The target was a bacterial protein of the ketopantoate reductase family, and the binder was a nanobody directed at a mostly helical patch of its surface. Every structure and outcome here was computed, with binding judged from predicted interfaces rather than measured. Residues are numbered sequentially along each chain, not by an antibody scheme.

Target: MVNVGINQTSAILRAPYNVFQSVPSSYEWAEATMREVVALSQKIGANLTEEDVASFRPILHNMSPNGKTSMLQDVEAGRKTEVEYLAGTVIELGKKYGVSTPINEQLYKIIRIMEDMKTH

Starting nanobody: QVQLVESGGGSVQAGGSLRLSCAASGYTRYIAAMAWFRQAPGKGDERVAVIYPLLGLTNYADSVKGRFTISQDNAKNTVYLQMNSLKPEDTALYYCASANRPNLRDDFDNWGQGTQVTVSS

The two are predicted to dock like this:
């Protein structure tokens, strides 16, 4: 769940952790992305909650400000990212269980465009 | 490619417990789903449990819900199936599978060879 929200948002923003620590709308976007996984969990029977989303805030606050997610590092290096295994998996499960995943769909498109731009 | 090796099968009396392991090796960074399947003699395959490692989500067949638990070891690329309150009808060849991405039909890309579980009354 956290990787779905933080890694993908950091990749499209090219943002180290300090952006999430200092720019509220960046973290609000990441949380909105995580909430699609929460909704999916309710259909699957895994029972994630809003409390699980909120539990990462203190952890993020203690992360190294100049640190980068693995997905941001892949983007910067021109490597294939884990988007298929993050947003891609969320989208496919959303289709299977009838859960709307519009934020992950946008993240998937943007990250795939970024990957394809580096190969052209 | 991903290679899957199961272990932990054996014989146990009804009401007993076993823990199966599925060790994944090779290109394991991009596993979207791992599952345990079973095949009883003369029956089709049943997906017993599935885990989505990067999402932290699990799902179970109704026949095992509350008795079996799928879990993962973050450091070892290993998925476990803890089987409690075993019944004779749980007797089957148990095997694991992995998928690079989930699909609508639950097609899996890689399959283990399986480990036998026998539950006697």

In the starting model, the nanobody's CDR2 covered a largely hydrophobic surface that included target Val37, Leu40, Ile44 and Val90. CDR1 lay by target Tyr85 and the acidic Asp74 and Glu82, while CDR3 reached target Lys96. This design served as the first lead.

## Mutant 1: I31F

Ile31 in CDR1 only grazed target Tyr85. With phenylalanine there, the nanobody ranked worse and could not be placed reliably on the target. The rigid ring may have needed more room than the loop offered.

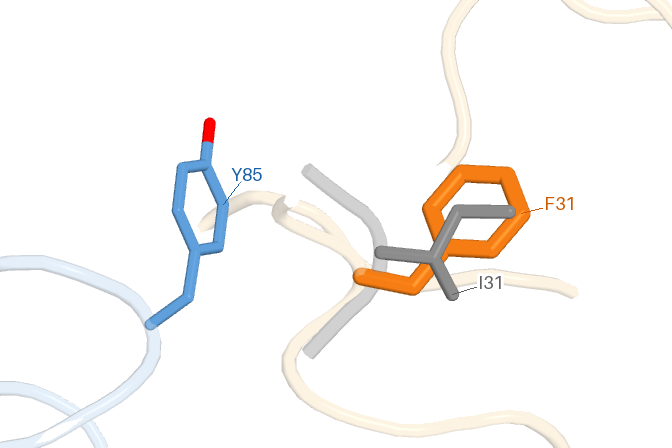
I31F overlaid on the earlier pose beside target Tyr85, with the old side chain gray, the new one orange and target residues blue. Here and below, any dashes link polar atoms that lie close in one sampled model; a bond that most other predictions lack is treated as absent in the text.

## Mutant 2: L104G + F108Y

In CDR3, Leu104 brushed target Glu92 and Lys96, while Phe108 had no lasting contact. The pair was predicted to improve binding and became the current lead. Gly104 formed a backbone hydrogen bond to target Lys96, Tyr108 stayed off the interface, and binder Asn59 lost its hydrogen bond to target Ile44. Glycine's flexibility may have let the backbone approach, though neither change was tested alone.

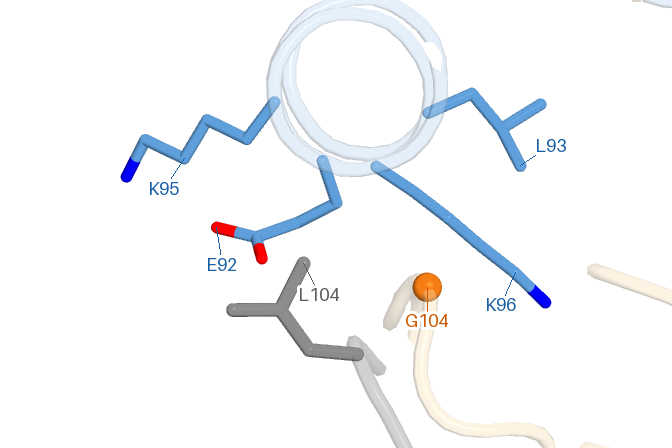
L104G near target Glu92, Leu93, Lys95 and Lys96.

## Mutant 3: Y30D + Y52I + P102E

Each CDR gave up a packing residue: Tyr30 lay against target Glu82 and Tyr85, Tyr52 against Leu93, and Pro102 against Glu84, Gly88 and Thr89. The mutant ranked far worse, with no dependable binding mode. Two new carboxylates beside target glutamates could have caused repulsion, compounded by the loss of two aromatic rings.

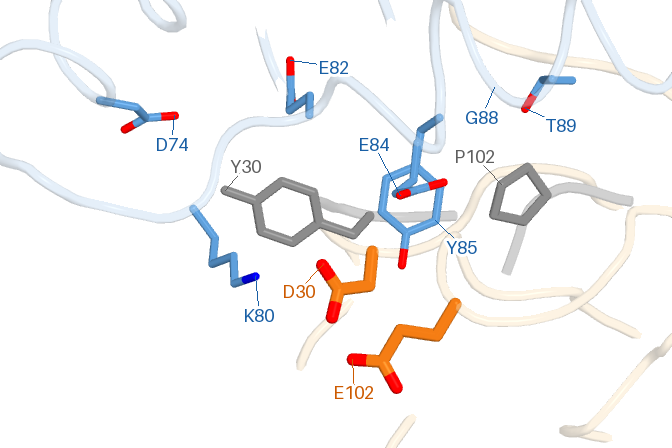
P102E and Y30D overlaid on the earlier pose near target Glu82, Glu84, Tyr85 and Thr89.

## Mutant 4: L57I + R101M + P102Y

Leu57 in CDR2 nestled among target Val37, Leu40, Ser41 and Leu48. In CDR3, Arg101 skimmed target Tyr85 and Pro102 rested on Glu84, Gly88 and Thr89. Together the changes were predicted to be highly damaging, and the complex became uncertain. Losing a positive charge near acidic residues or crowding proline's place could explain this.

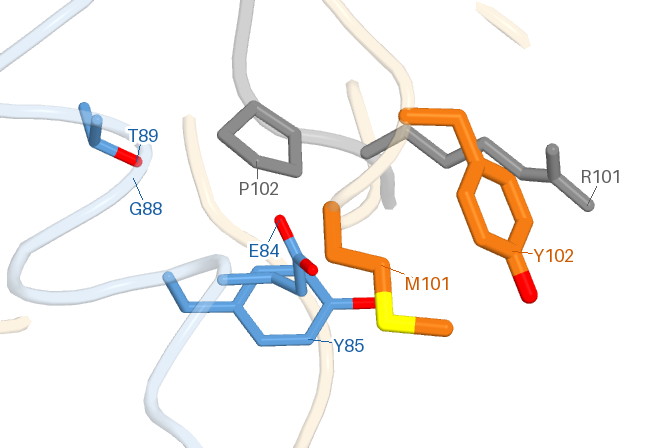
P102Y and R101M overlaid on the earlier pose near target Glu84, Tyr85, Gly88 and Thr89.

## Mutant 5: A32I + D106Y

Ala32 in CDR1 packed against target Tyr85, and Asp106 in CDR3 formed a salt bridge with target Lys96. This mutant was predicted to bind much worse, and no trustworthy pose emerged. The salt bridge was no longer possible, and isoleucine may have overfilled alanine's space.

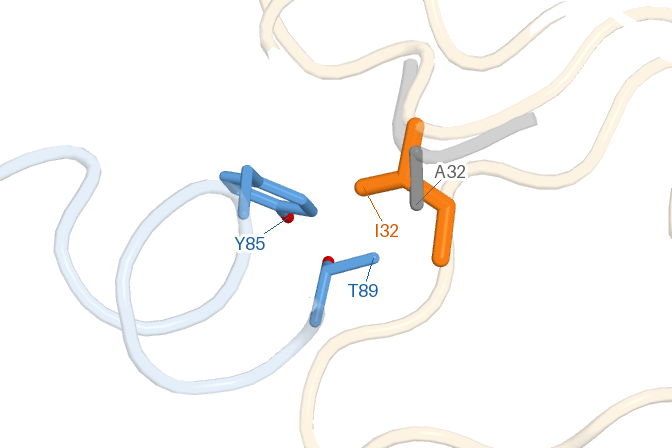
A32I beside target Tyr85 and Thr89.

## Mutant 6: G104V

The backbone of Gly104 was hydrogen-bonded to target Lys96. Valine was predicted to impair binding severely, leaving the nanobody's position unresolved. In this version of CDR3, a branched residue perhaps prevented the backbone shape that reached the lysine.

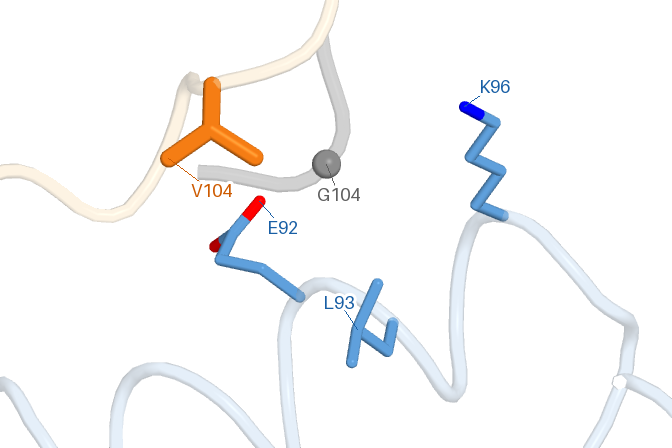
G104V overlaid on the earlier pose near target Glu92, Leu93 and Lys96.

## Mutant 7: A32D + L54Q + L55F

Ala32 touched target Tyr85. In CDR2, Leu54 packed against target Tyr85 and Leu86, Leu55 against Thr89 and Val90, and both made backbone hydrogen bonds with Met1. The combination ranked far worse and gave no convincing complex. Burying polar groups against a hydrophobic surface is costly, and phenylalanine may also have been too large.

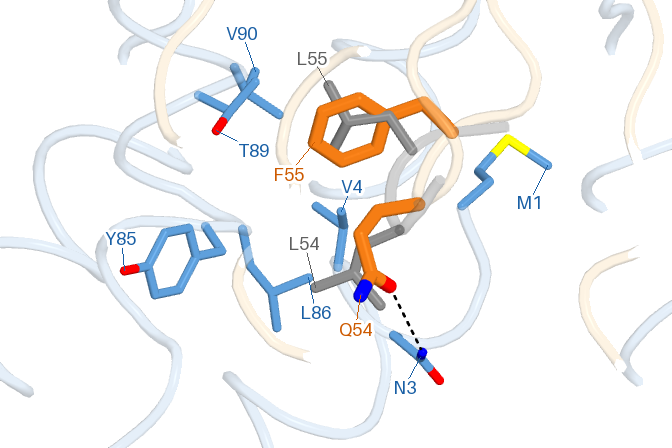
L55F and L54Q among target Met1, Tyr85, Leu86, Thr89 and Val90.

## Mutant 8: R29K + N103T

Neither Arg29 in CDR1 nor Asn103 in CDR3 held a stable target contact in the current lead. The two conservative changes were predicted to be very damaging, with no reliable pose. The lead's contacts did not explain why.

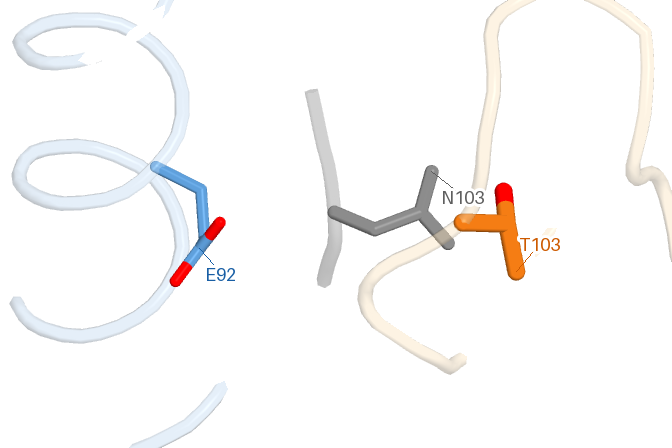
N103T overlaid on the earlier pose near target Glu92.

## Mutant 9: T58V

Thr58 in CDR2 lightly touched target Ile44 and Ala46. Valine was predicted to be tolerated but brought no gain, so it was not kept. It still brushed target Ala46, and the similar shape suggested that threonine's hydroxyl mattered little in this lead.

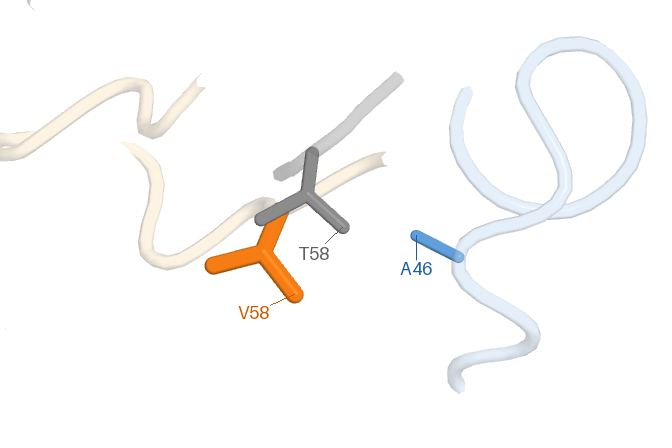
T58V beside target Ala46.

## Mutant 10: A32W

Ala32, seated against target Tyr85, became tryptophan. Predicted binding was far worse, and the nanobody found no clear placement. This isolated change, consistent with the isoleucine and aspartate mutants, suggested room for only a small side chain.

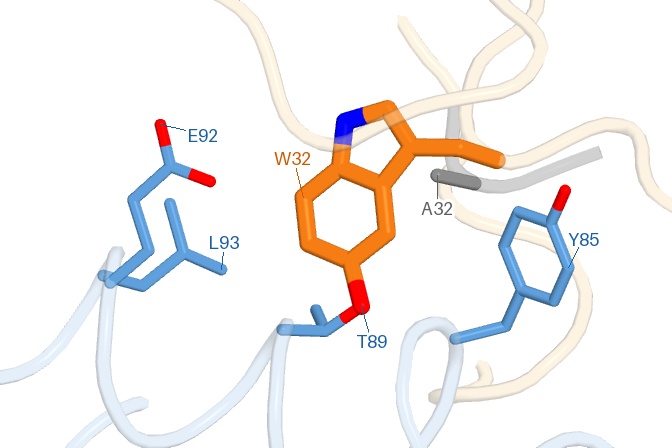
A32W near target Tyr85, Thr89, Glu92 and Leu93.

## Mutant 11: Y30S + L54P + N100G

All three residues met target Tyr85: Tyr30 and Leu54 by packing, and Asn100 in CDR3 through a backbone hydrogen bond. Tyr30 also touched target Glu82, and Leu54 reached Leu86 and Met1. The mutant ranked about level with the current lead, which stayed.

All three replacements kept their Tyr85 contacts, and Ser30 hydrogen-bonded to target Glu82. Pro54 lost the other leucine contacts, and binder Ala32 left Tyr85, while an unfavorable pairing of framework Arg47 with target Lys96 disappeared. Gains and losses may have canceled.

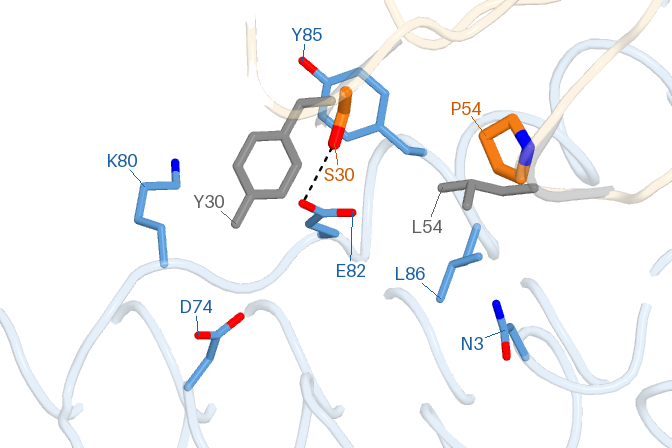
L54P and Y30S near target Glu82, Tyr85 and Leu86.

## Mutant 12: L54P + L57I + R105G

Leu54 contacted target Met1, Tyr85 and Leu86, and Leu57 contacted Val37, Leu40, Ser41 and Leu48. Arg105 in CDR3 had no regular partner. This mutant was predicted to bind far better and became the current lead.

Pro54 packed on target Tyr85, Ile57 traded Leu48 for Ile44, and Gly105 stayed clear of the target. Binder Leu55 gained target Val37, binder Arg29 formed a salt bridge with target Glu82, and the repulsive pairing of binder Arg47 with target Lys96 vanished. A stiffer, better-seated CDR2 and less positive charge on CDR3 were plausible causes, but no change could be credited alone.

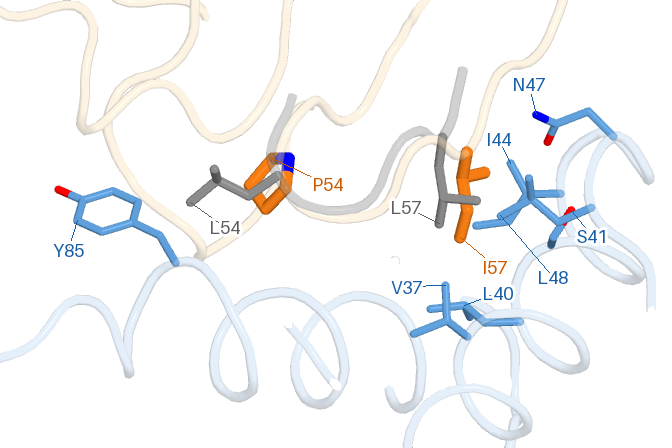
L57I and L54P against target Val37, Leu40, Ser41, Ile44 and Tyr85.

## Mutant 13: D106T

Asp106 formed a salt bridge with target Lys96. Threonine left predicted binding essentially unchanged and was not adopted. It made no lasting contact, binder Pro102 moved from target Glu84 to Thr89 and Leu93, and binder Asn100 lost its bond to target Tyr85. The salt bridge seemed dispensable here, perhaps offset by the new packing.

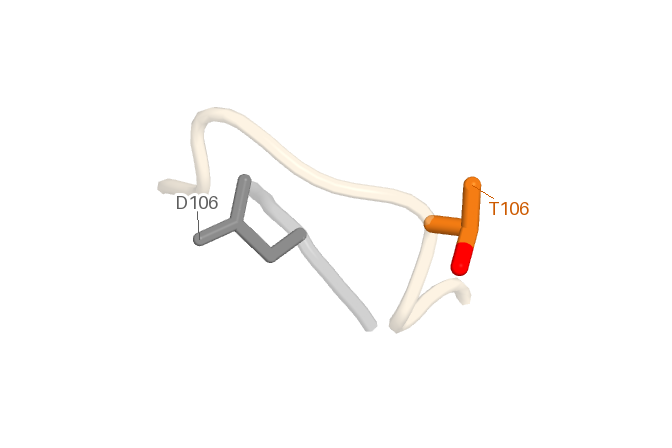
D106T with the old binder overlaid on the new pose and no target residue close enough to draw.

## Mutant 14: L55A + P102I

Leu55 packed against target Val37, Thr89 and Val90, while Pro102 touched target Glu84. The changes were predicted to impair binding. Ala55 kept the backbone hydrogen bond to target Met1 but lost all of leucine's packing. Ile102 reached target Thr89, Glu92 and Leu93, and binder Arg101 formed a salt bridge with Glu92. These gains probably could not repay the hydrophobic gap under CDR2.

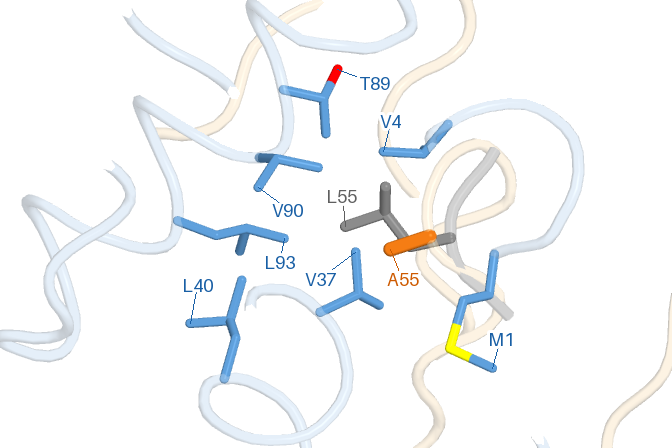
L55A near target Met1, Val37, Thr89 and Val90.

## Mutant 15: G104V

In the current lead, Gly104 only skimmed target Glu92 and Leu93. Valine was predicted to be advantageous and was carried forward. It made no persistent contact itself, but binder Pro102 shifted from target Glu84 onto Thr89 and Leu93, and binder Asn100 released target Tyr85. Mutant 13 had shifted similarly without benefit, so contacts alone did not explain the gain.

The same change had been very damaging in mutant 6. Since then, glycine's bond to target Lys96 had gone, and the new neighboring Gly105 may have supplied the flexibility to accommodate valine.

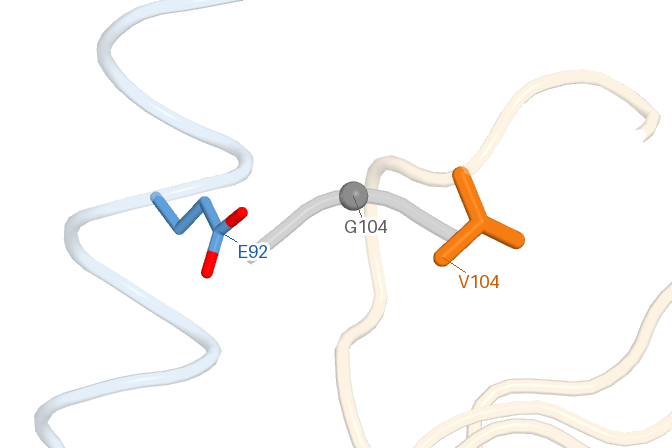
G104V near target Glu92.

## Mutant 16: I57R

Ile57 sat among target Val37, Leu40, Ser41 and Ile44. Arginine ranked far worse, with no credible docking position. A long, charged side chain was probably ill suited to a hydrophobic site that had accepted both leucine and isoleucine.

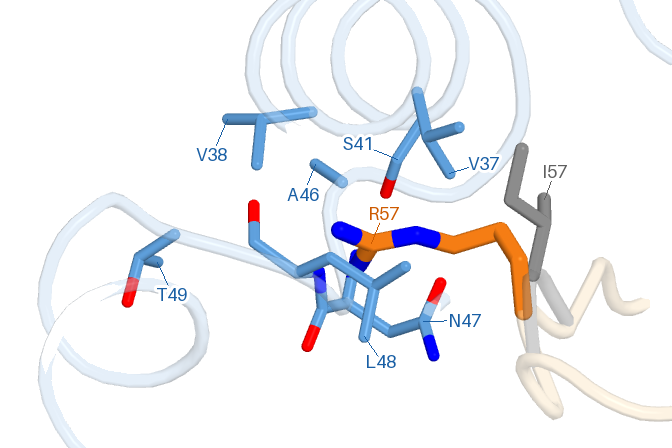
I57R overlaid on the earlier pose near target Val37, Ser41, Asn47 and Leu48.

## Mutant 17: G56N + N59P

In CDR2, Gly56 made a backbone hydrogen bond to target Asn47. Asn59 hydrogen-bonded to the backbone of target Ile44 and packed against Ile44 and Gly45. The pair was predicted to bind far worse, and the pose shifted. Asn56 merely grazed target Met1, Pro59 kept only the Ile44 packing, and binder Arg29 and Leu55 lost target Glu82 and Val37, respectively. Removing both hydrogen bonds and restricting the backbone likely unseated the loop.

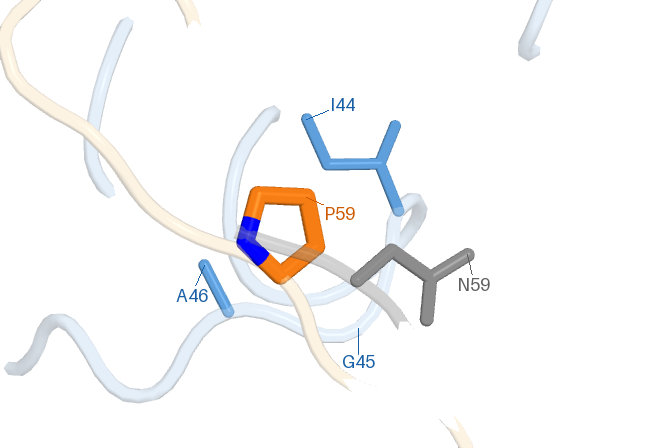
N59P beside target Ile44, Gly45 and Ala46.

## The final design

Mutant 15 was the best design, differing from the start by L54P + L57I + L104V + R105G + F108Y. It ranked far better than the starting nanobody, with a confidently predicted interface.

Final nanobody: QVQLVESGGGSVQAGGSLRLSCAASGYTRYIAAMAWFRQAPGKGDERVAVIYPPLGITNYADSVKGRFTISQDNAKNTVYLQMNSLKPEDTALYYCASANRPNVGDDYDNWGQGTQVTVSS

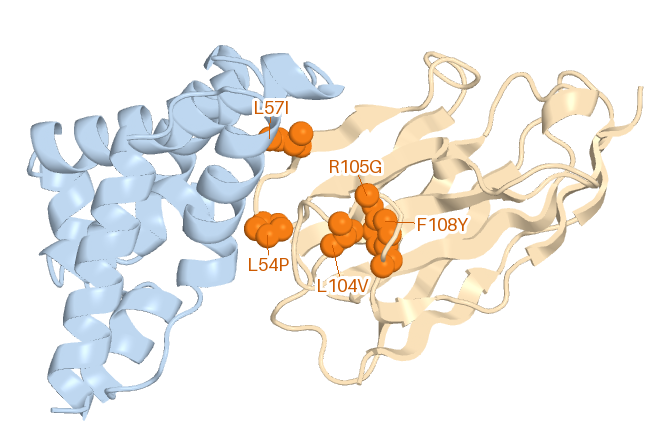
The whole final complex, with the target pale blue, the binder pale orange and side chains that differ from the start as orange spheres.

## What the predictions favored

The predictions favored a closely fitting, aliphatic CDR2. Leu55 covered target Val37, Thr89 and Val90, and Ile57 covered Val37, Leu40, Ser41 and Ile44. Binder Pro54 and Tyr52 flanked them on target Tyr85 and Leu93. Hydrogen bonds secured the loop, from binder positions 54 and 55 to target Met1, Gly56 and Thr58 to Asn47, and Asn59 to Ile44.

Around this core, the models paired binder Arg29 with target Asp74 and Glu82, and binder Arg101 with target Glu92. Compact Pro102 packed on target Thr89, Glu92 and Leu93, while binder position 30 accepted tyrosine or, with other changes, serine.

The clearest things to avoid were bulk at binder position 32 and a charged arginine at 57. Combined changes also argued against shrinking Leu55, disturbing Gly56 and Asn59, or placing acidic groups beside the target's glutamates. Preferences in CDR3 depended on the rest of the design, so a change rejected in one lead could be worth retesting in another.